# Tuning a minibinder against a carboxypeptidase regulatory-like domain

The target was a carboxypeptidase regulatory-like domain-containing protein from an Actinomycetes bacterium, and the sequence used may represent a single domain of it.

Target: MTKLVGRVTVHGGEKVAETAVVELHNSVGDVVDQVQVDADGRYTYHLAPGSWSLNIWDAHGHRGKAEVELAEGDEKSCDIDLKEPEGGH

Starting 92-residue minibinder: SPFRLPFLRIEIPKNPAKPPRVREARESEPGEYYVLSKEQKEKVKAFVKEQGIDAEPRFTEGGINLFFNKGPPEDAEELAQKVLEYALKLLQ

A model of the two together, with the target as the first chain:
Amino acid sequence: MTKLVGRVTVHGGEKVAETAVVELHNSVGDVVDQVQVDADGRYTYHLAPGSWSLNIWDAHGHRGKAEVELAEGDEKSCDIDLKEPEGGH
Amino acid sequence: SPFRLPFLRIEIPKNPAKPPRVREARESEPGEYYVLSKEQKEKVKAFVKEQGIDAEPRFTEGGINLFFNKGPPEDAEELAQKVLEYALKLLQ
């Protein structure tokens, strides 16, 4: 079992991302889990070793992504700064 | 402080020592959970609409996350509990 933690921010790290959801995907793209950040923008996942992907969004339309590789017994930190979505049509 | 959660988690652990529940999902909880079939997921979506619950259910390996379209109403936990009870009937 491994542990993945991190902090979610907006505006280049100037502000904590409020009410952000961190969505976990396995290596084939399935949605495994979703968690909500705390008041400090922090999240925690307890995971099996392997390749994982994160999709993150907040209530204001900011988005982020990350990929992480975890080995048995790892505790990794993955901080994510959310961006405005690129122009939509 | 006025924290507004984007969703409530509905989960049915396979471990008989842990009851089915509705919770806030601040941290993942390791374990095995019942996962609905594709047909059962469609039935839950239809149930949510039929009950007039203004929410979108999203399905993960850890359960059903009920995302309230206009944020959680005052009775959000009661509404999520209705969805949990329906999911339990589907799983029997």

The site centred on the target strand running from V32 to Q36, together with V21, W57, the T44–H46 stretch and nearby loops. It offered exposed backbone, hydrophobic side chains and an acidic residue, D33. All structures and binding effects described here were computed, not measured. Substitutions were always in the binder, and each round was built on and compared with the current lead.

## Round 1: F3Y

F3Y was predicted to be neutral and was not kept. The binder's loop residue F3 had rested on target A39, whereas the tyrosine lay against target D58 and A59. The ring changed partners with no apparent gain.

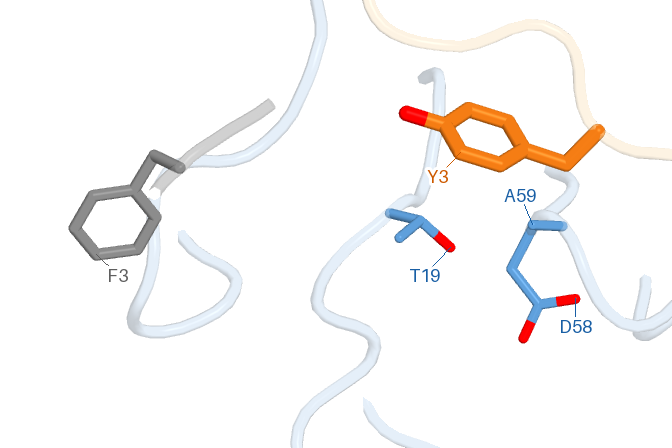
F3Y near target T19, D58 and A59, with the old binder overlaid on the new pose, the old side chain gray, the new one orange and target residues blue. The close-ups each come from a single predicted structure, whose polar contacts are dashed; only those that persist from model to model count as bonds in the text.

## Round 2: N15D

N15D left computed binding about the same, and the lead stood. Neither side chain at this loop position made lasting contact with the target. Elsewhere, binder R9 lost its hydrogen bond to the backbone of target Q34, at no evident cost.

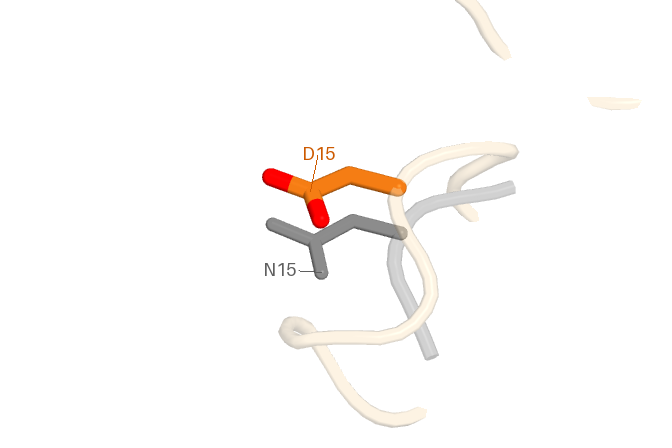
N15D, with no target residue close enough to be drawn.

## Round 3: F7W

With F7W, predicted affinity decreased. F7, in the binder's first strand, lay across target V21, Q34, V35 and Q36 and hydrogen-bonded to Q36 through its backbone. The tryptophan variant could not be placed reliably, perhaps because the larger indole did not fit that surface.

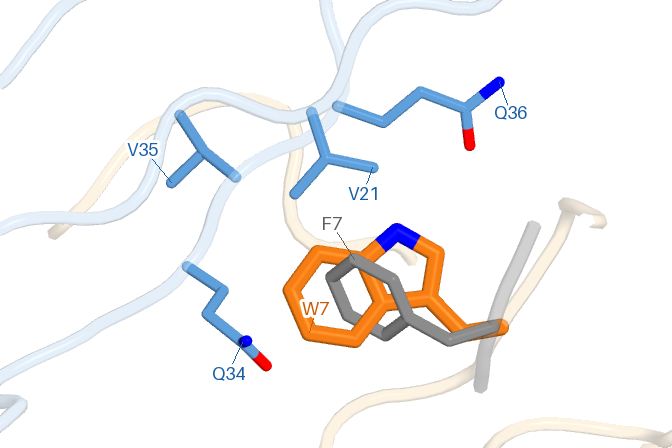
F7W beside target V21, Q34, V35 and Q36.

## Round 4: F67S

F67S was predicted to be deleterious. From the binder's fourth strand, F67 had packed against target Q34 and W57. The variant's binding position was uncertain, but a small, polar serine would be unlikely to replace the cover that a phenyl ring provided.

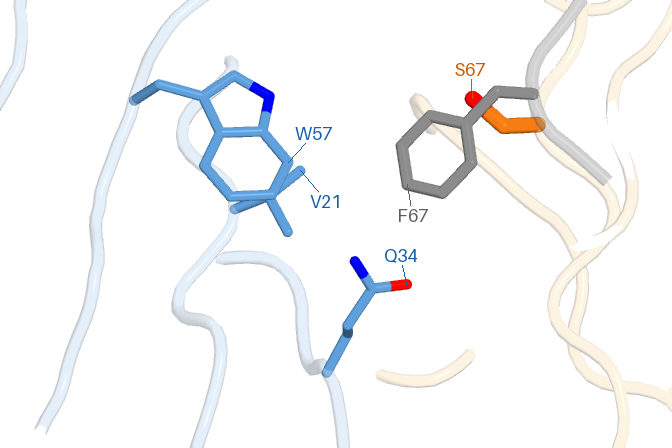
F67S with target V21, Q34 and W57.

## Round 5: E27R + R58Y

E27R + R58Y scored far below the current lead. Binder E27, in a loop, had packed against target T44 and H46 and hydrogen-bonded to the histidine, while R58, in the third strand, only grazed target Q34 and W57. No dependable pose emerged. Reversing the charge beside H46 was a plausible cause, though the two effects could not be separated.

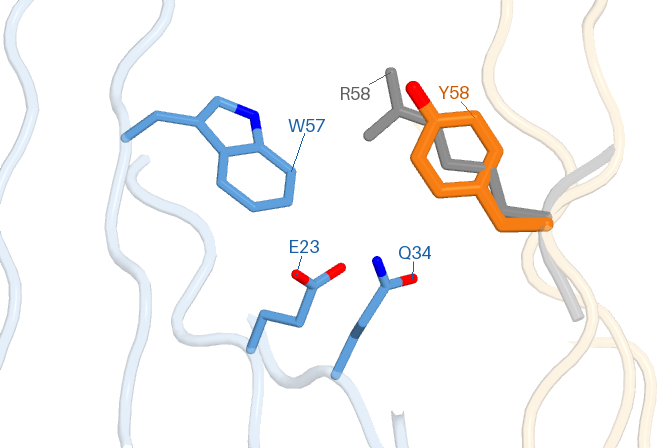
R58Y near target E23, Q34 and W57, with the variant overlaid on the earlier design's pose.

## Round 6: R26Q + G62A

R26Q + G62A was predicted to bind more tightly and became the current lead. Binder R26 had packed on target Q36 and hydrogen-bonded to the backbone of V37; glutamine gave up that bond but lay against both Q36 and D38. In another loop, G62 had brushed target V32, and alanine lightly touched D33 as well. Extra packing or a less flexible loop may have helped, but neither substitution could be credited alone.

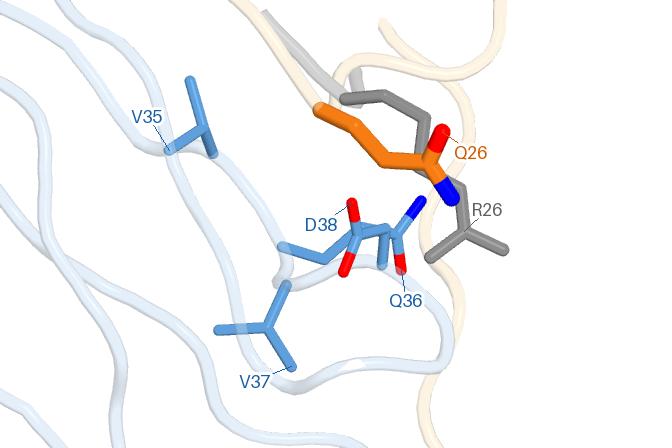
R26Q alongside target V35, Q36, V37 and D38.

## Round 7: R9F

R9F sent computed binding sharply down. Binder R9, in the first strand, had formed a salt bridge with target D33 and a hydrogen bond to the backbone of Q34. A phenyl ring can do neither, which probably explained the loss, although the modelled complex was too uncertain to confirm it.

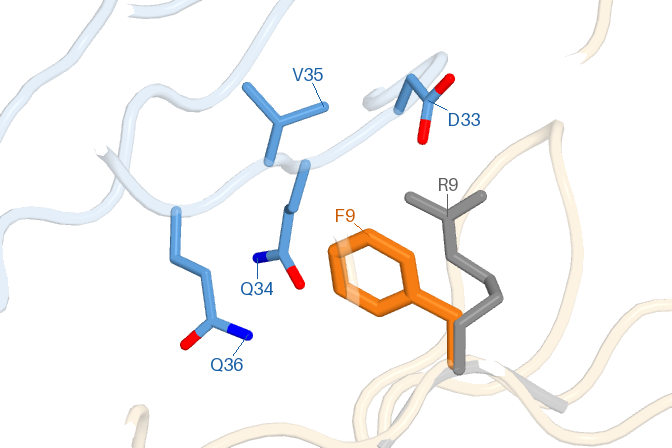
R9F near target D33, Q34, V35 and Q36, with the variant superposed on the earlier design's pose.

## Round 8: F7I + A62V

F7I + A62V was predicted to bind more weakly. Isoleucine kept the backbone hydrogen bond and packing with target Q36 but lost the phenylalanine's contacts with V21, Q34 and V35. Valine pressed on target D33, which alanine had only skimmed. Reduced coverage at binder position 7 seemed a likely cause, though added bulk at 62 could have contributed.

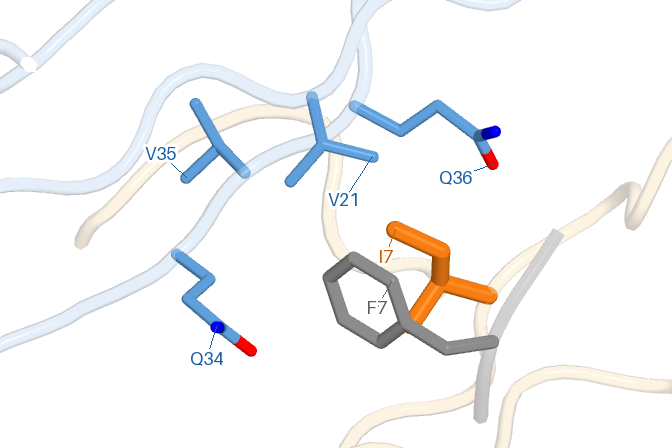
F7I with target V21, Q34, V35 and Q36.

## Round 9: S1Y + R9I

For S1Y + R9I, predicted affinity decreased steeply, and no credible pose was found. The binder's terminal S1 had hydrogen-bonded to target E18, and R9 had engaged D33 and the Q34 backbone. As in round 7, a hydrophobic side chain at position 9 accompanied a large loss, but the tyrosine's share was unknown.

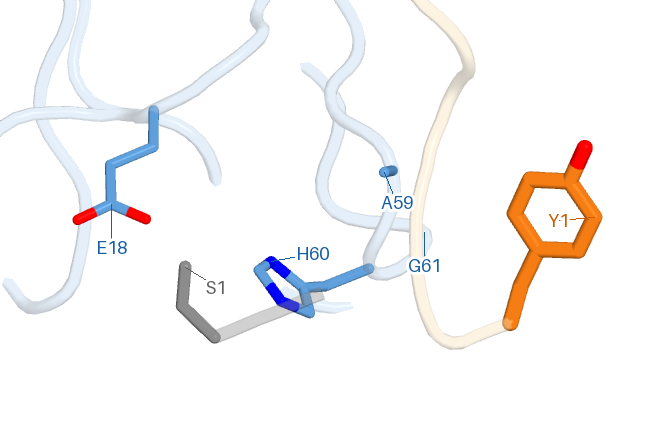
S1Y near target E18, A59, H60 and G61, with the variant overlaid on the earlier design's pose.

## Round 10: A62L

A62L was predicted to be strongly deleterious. Binder A62 sat just within reach of target V32 and D33, and the leucine variant had no well-defined placement. Together with the valine in round 8, this suggested little room for a branched side chain beside the target strand.

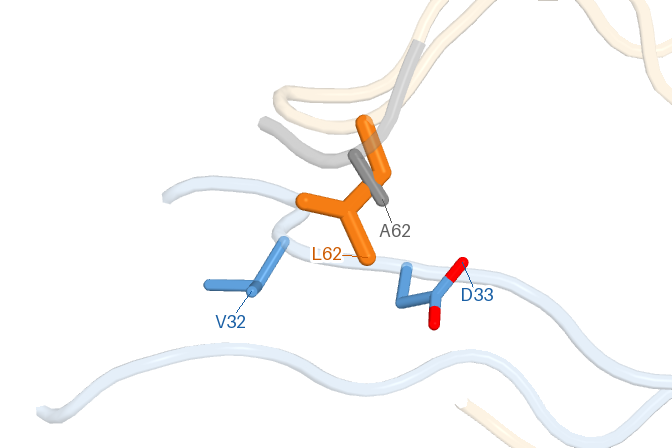
A62L next to target V32 and D33.

## Round 11: Q26E

Q26E scored level with the current lead, so glutamine stayed. The binder's glutamate packed against target Q36 and D38 just as glutamine had. Even beside an aspartate, the added negative charge seemed to matter little, perhaps because it could face solvent.

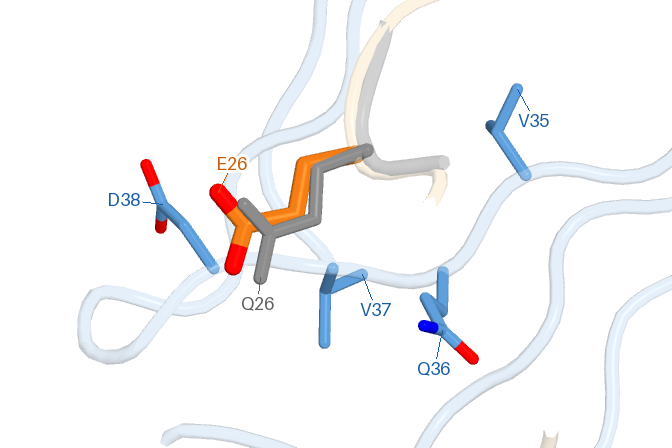
Q26E alongside target V35, Q36, V37 and D38.

## Round 12: T60P

With T60P, computed binding went up markedly, and the variant became the current lead. The binder's loop threonine had packed on target D33 and Q34; proline kept only D33. Binder R9 lost both its salt bridge and its hydrogen bond, while binder E61 no longer sat close to the like charge of target D30. Relief of that repulsion or a stiffer loop may have helped, but the contacts did not account for so large a gain.

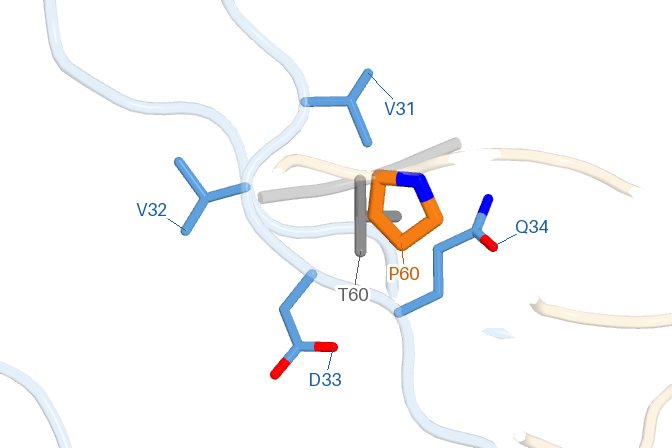
T60P with target V31, V32, D33 and Q34.

## Round 13: P60F + N65Y

P60F + N65Y was predicted to bind far more weakly. Binder P60 had rested on target D33, and N65, in the fourth strand, had hydrogen-bonded to target Q34. The variant could not be positioned with confidence. Losing the proline's constraint, losing the amide or crowding the site with aromatic rings could each have been responsible.

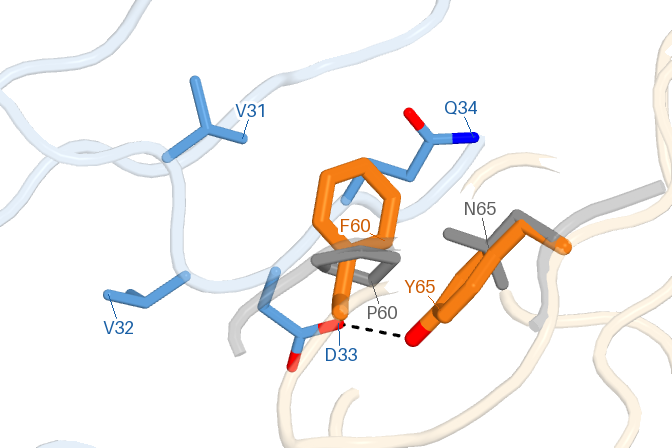
P60F + N65Y near target V31, V32, D33 and Q34.

## Round 14: L5S + S28I

L5S + S28I scored below the current lead. At binder position 5, packing on target Q36 gave way to a hydrogen bond. Binder S28 had paired backbones with target T44, packed on Y45 and hydrogen-bonded to the H46 backbone; isoleucine lay on D33 and V35 instead.

Binder R9 regained its salt bridge, but binder P6, E61 and F67 lost contacts with target Q36, V31 and W57, respectively. Displacement of the loop around position 28 was a reasonable suspect, though neither substitution was tested alone.

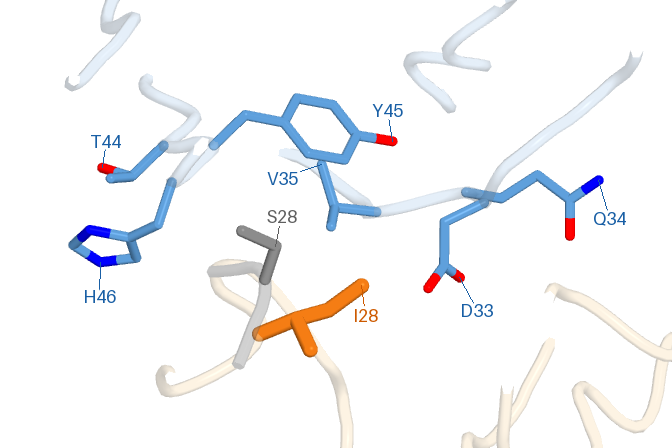
S28I among target D33, Q34, V35, T44, Y45 and H46.

## Round 15: E27S

E27S drove computed binding down by a large margin. Serine still touched target T44 but lost the glutamate's packing and hydrogen bond with H46. Binder L5, E61 and F67 also lost contacts, and the return of the R9 salt bridge did not compensate. Read with round 5, this suggested that H46 needed a partner both long enough to reach it and able to accept a hydrogen bond.

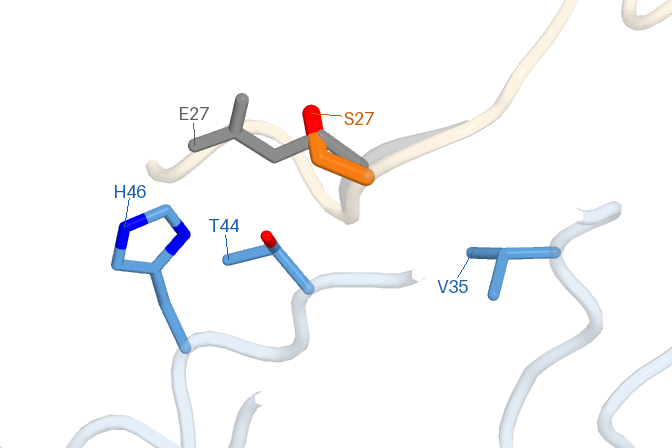
E27S near target V35, T44 and H46.

## Round 16: R9K

R9K was predicted to be beneficial and was carried forward. In the proline-containing lead, binder R9 had been only marginally in touch with target D33; lysine restored the salt bridge and the hydrogen bond to the Q34 backbone. Binder P60 gained packing on target V31, and A62 paired backbones with V32.

Binder F67 lost target W57, however, and E61 again approached target D30, so that repulsion was evidently tolerable. Lysine's compact charged tip may have suited this arrangement better than arginine's broad one.

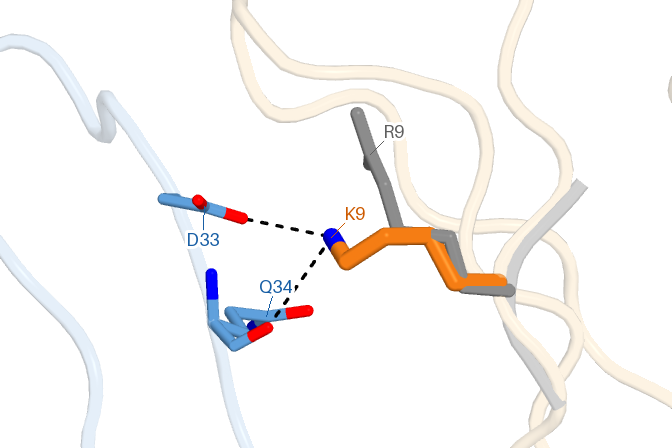
R9K with target D33 and Q34.

## Round 17: P2N

P2N was predicted to be neutral and was not adopted. Binder P2, in the N-terminal loop, had only brushed target A59, and asparagine found no persistent partner. Binder Q26 and F67 regained packing on target Q36 and W57, respectively, without a clear benefit.

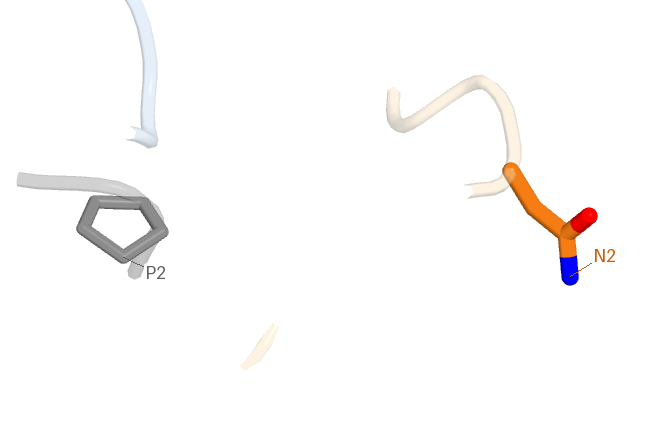
P2N, with the old binder overlaid on the new pose and no target residue near enough to be drawn.

## What the target wants from a binder

The best design came from round 16 and carried R9K + R26Q + T60P + G62A. It scored far above the start, and its interface was predicted with confidence.

Final design: SPFRLPFLKIEIPKNPAKPPRVREAQESEPGEYYVLSKEQKEKVKAFVKEQGIDAEPRFPEAGINLFFNKGPPEDAEELAQKVLEYALKLLQ

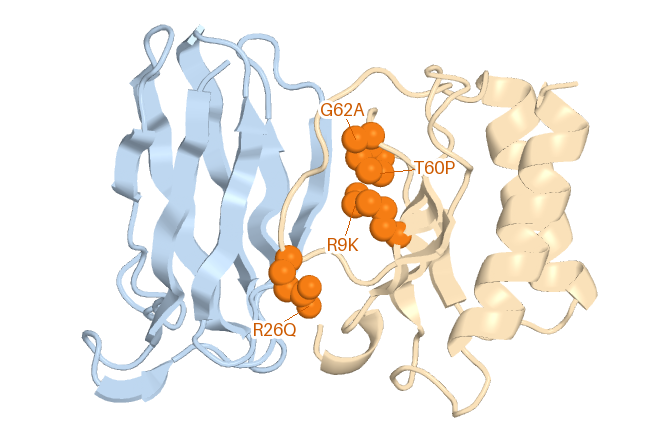
The whole final complex, with the target pale blue, the binder pale orange and side chains that differ from the start as orange spheres.

The predictions favored a binder that satisfied the target's exposed backbone. Binder E61 and A62 paired with the target around V31 and V32, A25 with Q36, and Q26 and S28 with T44. Phenylalanine was preferred at binder positions 7 and 67, covering target V21 and Q34, with N65 hydrogen-bonding to Q34.

Target D33 was best met by a positive charge at position 9, specifically lysine once proline occupied position 60. That proline gave the largest predicted gain. Target H46 favored glutamate at position 27, and position 62 did best kept small. Positions 2, 3, 15 and 26 tolerated the single substitutions tried.

The predictions argued against hydrophobic residues at 9, bulk at 62, tryptophan at 7 and serine at 27 or 67. They also cautioned against replacing S28 or N65, although that evidence came only from paired substitutions.